Swapping side chains on a minibinder for TsaE

The target is the bacterial tRNA threonylcarbamoyladenosine biosynthesis protein TsaE.

Target sequence: MTPFPRQHILPDEAGTMRLGAALAKGARGGDVLCLYGDLGAGKSVLARAYIRALCGADTEVPSPTFTLMQYYEAPKFDIIHADLYRLETLEEIIEIGLEERFDDALTLIEWPQRLGALLPAARLDISLTIDNDGSRLVRLVPHGQSWEGRCEHQ

Starting binder, a 94-residue minibinder: MKKKPKVKTTVVFFPKDPDEYTIEEVREIIEEFAEENDIKLLSIKIKKIKILDPEDEKLKDRYLIIIKYKDKNGKVKILDPEKNGLSEVLGLDR

The structures, and the effect of every swap, are inferred from computer predictions rather than measured.

Trial 1 makes four swaps in the starting binder, the first parent: V7I, K8L, L64W and I66V. K8 rests on target Y71, which V7 brushes; L64 grazes target L68 and E92, and I66 packs against target I96. Predicted affinity is much lower, and the parent stays. The variant has no reliable placement on the target, so no new contacts can single out a cause.

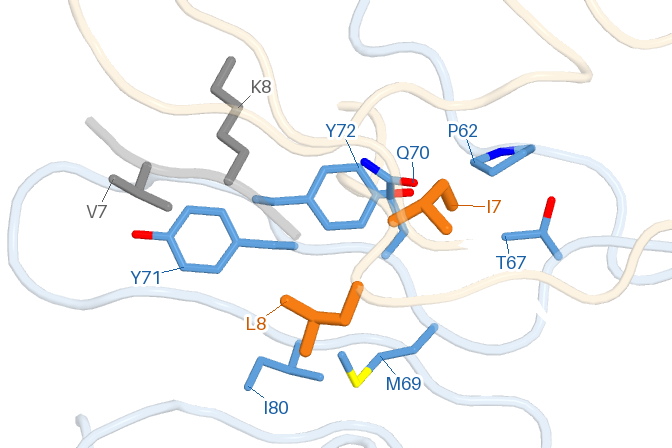
K8L and V7I, laid onto the parent's pose near target M69, Q70 and Y71, with old side chains gray, new ones orange and target residues blue. These views use one predicted model apiece and draw its polar contacts as dashes; the text goes by what most predictions agree on, which may be fewer bonds.

Trial 2 combines F13M, L52R, P54R and L90F. On the first strand, F13 pairs its backbone with target F66 and packs against target F66, L68, R86 and L87. On the second, L52 pairs with target R86. P54 skims target Y85 and R86, while L90 has no stable contact. Predicted affinity is higher, and this variant becomes the parent. M13 and R52 keep the backbone pairing, and R52 and R54 form salt bridges with target E88 and D83, respectively. These may outweigh the arginines' closeness to target R114 and R86, though no swap can take sole credit.

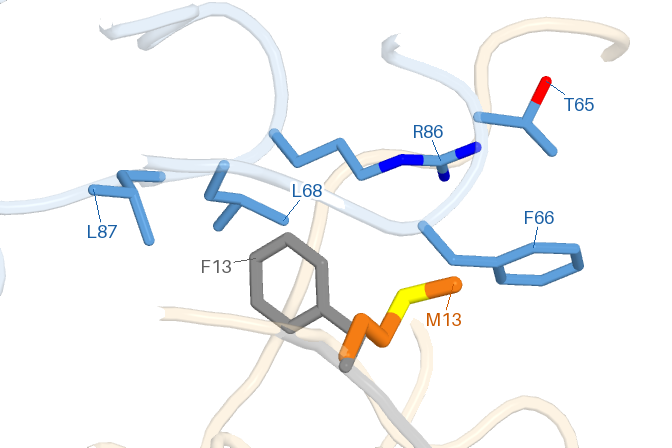
F13M beside target F66, L68, R86 and L87.

Trial 3 tries T9L, V11Y, I51Q and L79N. T9 lies on target M69 and Y71. V11 pairs with the target strand at L68 and M69, packing against both and target I96. I51 leans on target R86, and L79 hardly reaches target Q70. Predicted affinity falls sharply, and no dependable pose emerges. Tyrosine may be too bulky for valine's place, but the other swaps could also contribute.

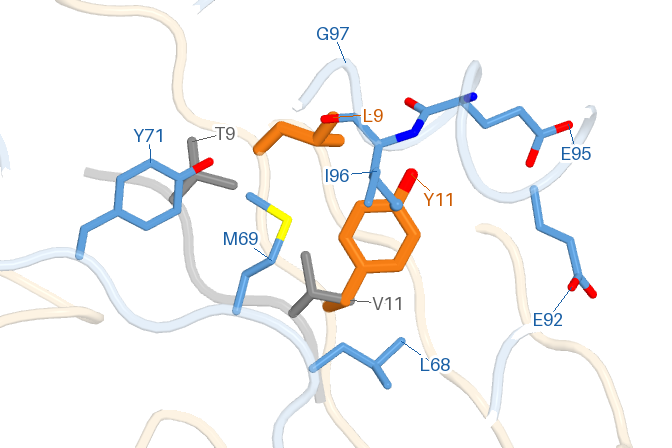
V11Y and T9L near target L68, M69, Y71 and I96.

Trial 4 makes one swap, R94N, at the binder's C-terminus, where arginine has no lasting contact with the target. Predicted affinity is essentially unchanged, and the parent is kept. Asparagine makes no lasting contact either, which probably explains the indifference.

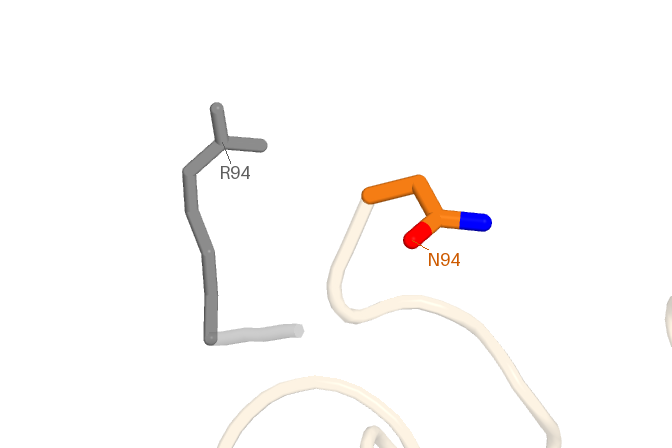
R94N, with the parent laid onto the new pose and no target residue close enough to draw.

Trial 5 joins V12K with two reversions, M13F and R54P. V12 packs on target T67, M13 on target F66 and R86, and R54 bridges to target D83 while lying against target Y85. The variant has far lower predicted affinity and no trustworthy pose. The starting binder docks with both F13 and P54, so suspicion falls on the charge at position 12, although proline also rules out the salt bridge.

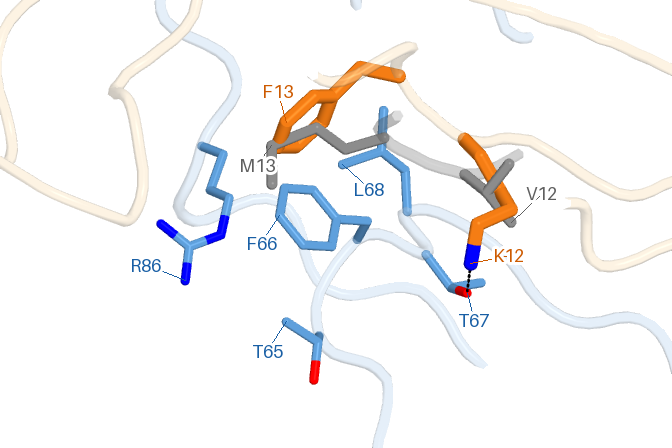
M13F and V12K near target F66, T67, L68 and R86.

Trial 6 brings K6M, T9N, K47V and P81K. T9 packs on target M69 and Y71; K6 only brushes target D78, K47 target E91 and E95, and P81 target T67. Predicted affinity is lower. N9 hydrogen-bonds to the backbone of target I96 but leaves target Y71, while binder D80 and E82 lose their packing on target P62 and F66. One polar bond may be poor compensation for that packing.

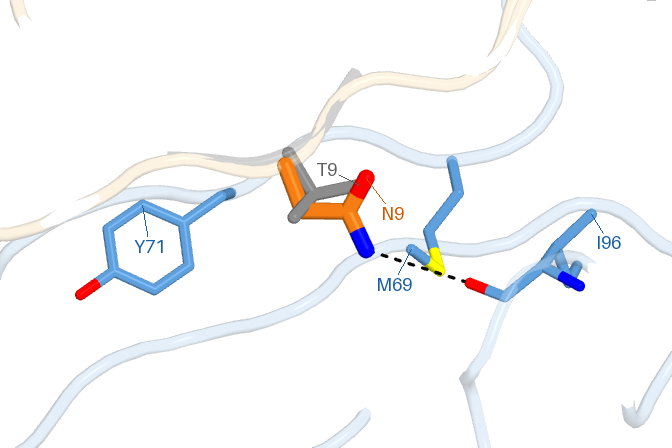
T9N among target M69, Y71 and I96.

Trial 7 consists of V12S, D53I, I78V and P81T. V12 rests on target T67, and I78, in a loop, lies against target E60, P62, Q70 and Y72. D53 grazes target Y85 and R86, and P81 target T67. A large drop in predicted affinity follows. The binder shifts, leaving S12 with only faint contacts and V78 and T81 with no steady ones. Small, polar serine may support the strand poorly, but the movement makes individual effects hard to separate.

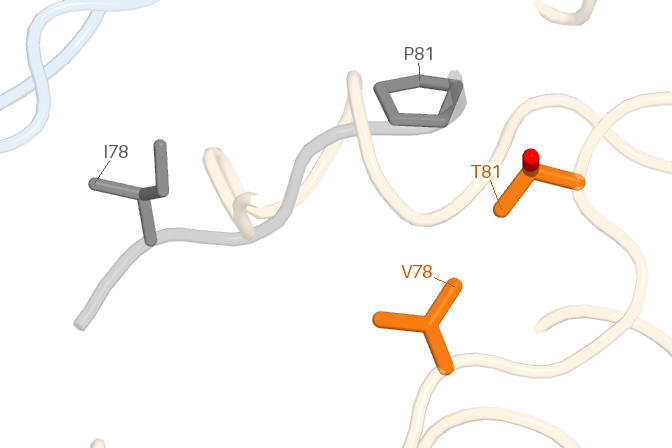
I78V and P81T, with the parent laid onto the new pose and no target residue within drawing range.

Trial 8 tests D80N alone, changing a loop aspartate that packs on target P62. Predicted affinity rises, and the variant is the new parent. N80 keeps that contact and also packs against and hydrogen-bonds to target E60. A neutral amide of nearly the same shape likely suits this spot because it removes a negative charge near the glutamate and can donate a hydrogen bond.

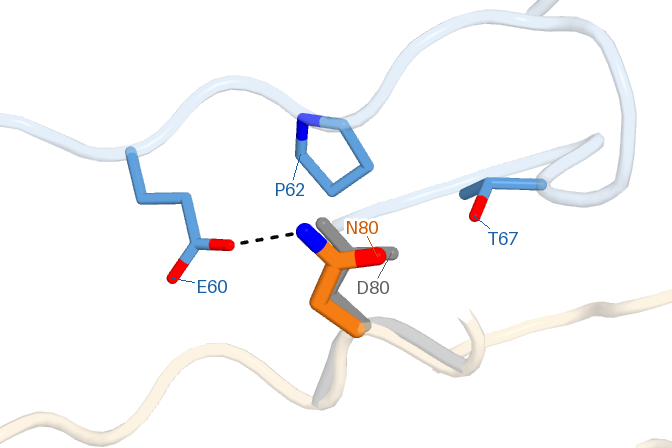
D80N near target E60, P62 and T67.

Trial 9 applies K6F, K47E and N80Q. K6 forms a salt bridge with target D78, K47 forms one with target E95, and N80 bonds to target E60. Predicted affinity is far lower, with no convincing pose. Both lysine bridges become impossible, and glutamate at 47 would face an acidic helix, a plausible source of repulsion. The effect of the longer amide at 80 cannot be separated out.

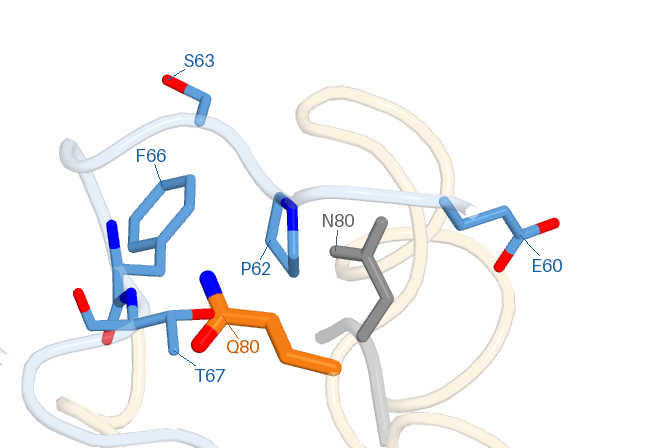
N80Q near target E60, P62 and S63.

Trial 10 groups K8L, L64I, N80K and E82A. K8 lies on target Y71, and L64 skims target L68, L87 and I96. N80 contacts target E60 and P62, while E82 hydrogen-bonds to target S63 and packs on target F66. This set lowers predicted affinity. L8 holds on to target Y71 and I64 packs on target L68, but K80 scarcely reaches target E60 and A82 loses contact. The weakened loop is the likely cost; an opposite charge does not guarantee a salt bridge.

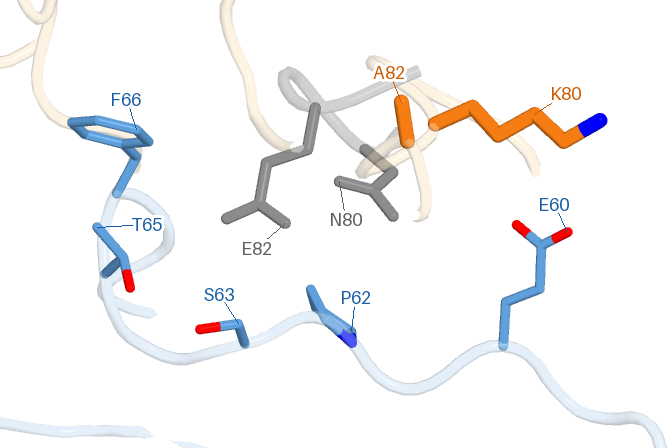
N80K and E82A near target E60, P62, S63 and F66.

Trial 11 introduces T9I, K47Y, R52I and R54M. T9 sits on target M69 and Y71, while K47, R52 and R54 bridge to target E95, E88 and D83, respectively. Predicted affinity comes out lower. I52 and M54 still pack on target Y85 and R86, and Y47 hydrogen-bonds to target E95, but the salt bridges are gone and I9 makes only glancing contact. Packing alone appears not to replace charge pairing here.

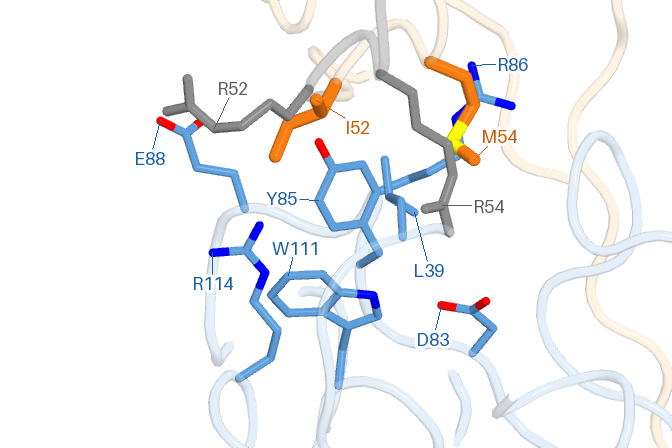
R52I and R54M near target D83, Y85, R86 and E88.

Trial 12 is the single swap V11S. The valine pairs its backbone with target L68 and M69 and packs against both and target I96. Predicted affinity is much lower. Serine preserves the backbone bonds but no longer packs on target L68; binder T9 also leaves target Y71, and binder N80 leaves target E60. Strand pairing seems insufficient without a nonpolar side chain to fill this hydrophobic patch.

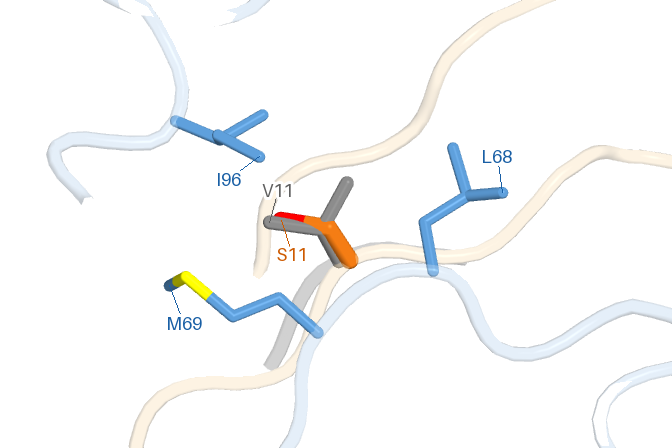
V11S against target L68, M69 and I96.

Trial 13 combines R54P, E57K, I78L and E82N. R54 bridges to target D83, E57 brushes target Y85, I78 packs on target P62, Q70 and Y72, and E82 contacts target S63 and F66. Predicted affinity drops steeply. P54 retains only target Y85 and L78 only target Q70, while K57 and N82 have no stable partners. Losses in separate parts of the interface probably add up.

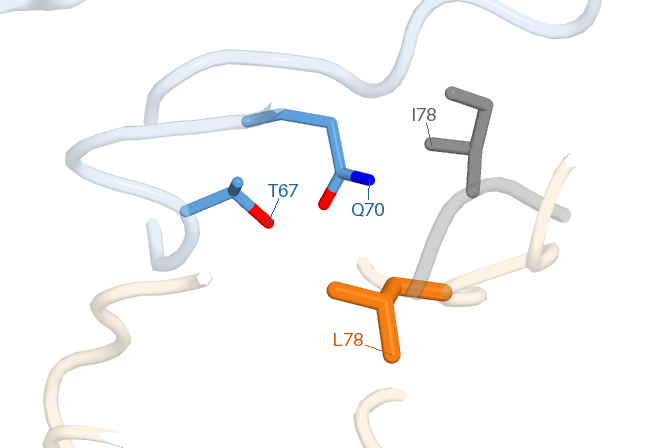
I78L near target T67 and Q70, with the parent laid onto the new pose.

Trial 14 enlarges four side chains with V11I, V12I, V76F and L79Y. V11 packs on target L68, M69 and I96, and V12 on target T67; V76 barely meets target E73, and L79 target Q70. The result is far lower predicted affinity. Both isoleucines keep the valines' contacts and neither aromatic ring gains a firm one, while binder I66, I78 and N80 lose packing on target I96, P62 and E60, respectively. Added bulk may disturb the fit, but the contacts do not fully explain so large a fall.

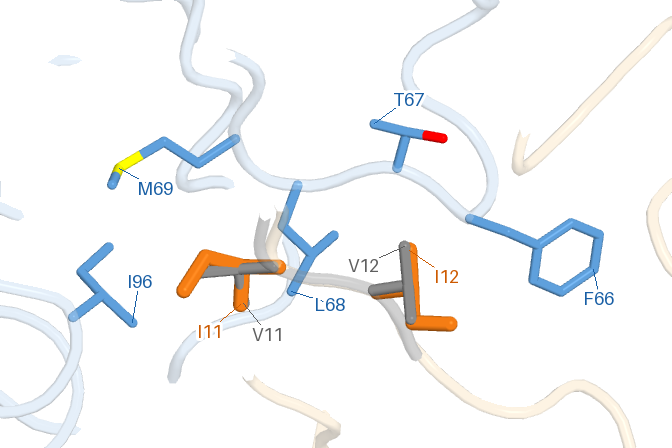
V11I and V12I near target T67, L68, M69 and I96.

Trial 15 makes M13Q, L59K and the reversion N80D. M13 packs on target F66 and R86, L59 on target E88, and N80 bonds to target E60. Predicted affinity goes down. Q13 gains a hydrogen bond to the backbone of target T65 but leaves target R86, and K59 bridges to target E88. D80 loses contact with target E60. Given trial 8, the restored negative charge probably accounts for part of the decline.

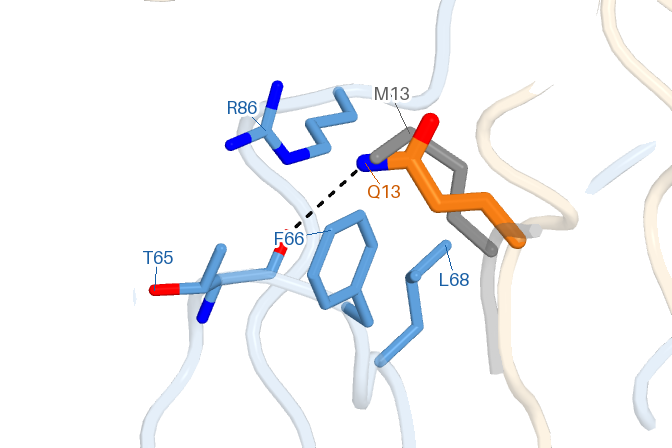
M13Q among target T65, F66, L68 and R86.

Trial 16 tries M13Y, I49N and R54W. M13 lies against target F66 and R86, I49 packs on target E92, and R54 bridges to target D83. Here predicted affinity is lower. Y13 hydrogen-bonds to the backbone of target R86 and N49 to target E92, but W54 makes no salt bridge, and binder R52 loses its backbone pairing with target R86. The larger rings may displace the second strand.

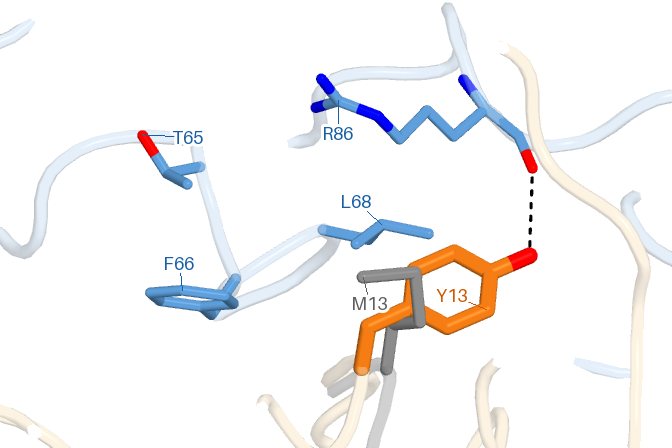
M13Y among target T65, F66, L68 and R86.

Trial 17 makes the swaps V12L, I51L and I78V. V12 packs on target T67, I51 on target R86, and I78 on target P62, Q70 and Y72. Predicted affinity is higher, and the variant replaces the parent. L12 and V78 keep those contacts, while L51 also reaches target L87, which may explain the gain. Binder N80 loses its bond to target E60, so that bond appears dispensable. I78V also occurs in trial 7, whose decline may therefore owe more to the accompanying swaps.

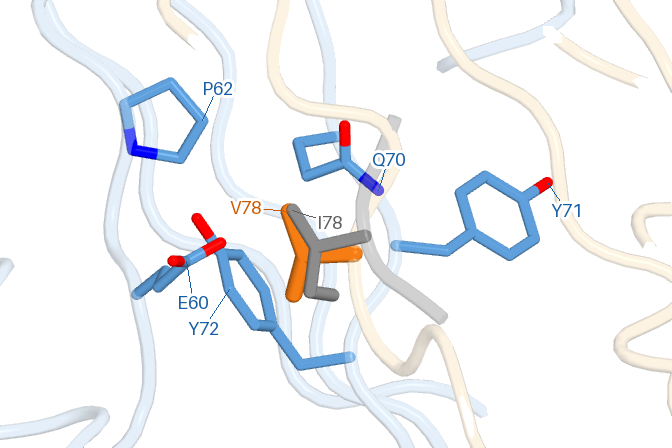
I78V near target E60, P62, Q70 and Y72.

This variant is the best overall, with far higher predicted affinity than the start and a confidently modelled interface. It carries V12L, F13M, I51L, L52R, P54R, I78V, D80N and L90F.

Final binder: MKKKPKVKTTVLMFPKDPDEYTIEEVREIIEEFAEENDIKLLSIKIKKIKLRDREDEKLKDRYLIIIKYKDKNGKVKVLNPEKNGLSEVFGLDR

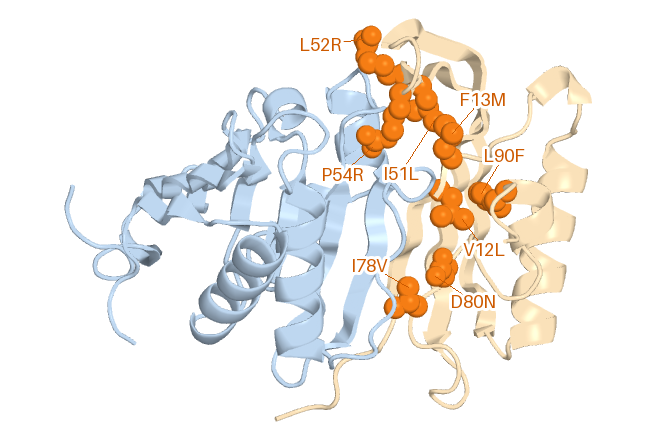
The whole final complex, with the target pale blue, the binder pale orange and the side chains that differ from the start as orange spheres.

The predictions favor a binder whose residues 9 to 13 pair with the target from F66 to Y71. Position 11 wants valine against target L68, M69 and I96. The best design flanks it with threonine at 9, leucine at 12 and methionine at 13. Along the second strand and the following loop, the predictions favor leucine at 51 beside target R86 and L87, backbone pairing at 52, and positive side chains at 47, 52 and 54 for target E95, E88 and D83. The loop facing target E60 to F66 does best with valine or isoleucine at 78, asparagine at 80 and glutamate at 82.

The clearest things to avoid, each isolated by a single swap, are serine at 11 and aspartate at 80. Evidence from combined swaps also argues, less firmly, against added bulk at 11, polar residues at 12, and giving up the salt bridges to the target's acidic side chains.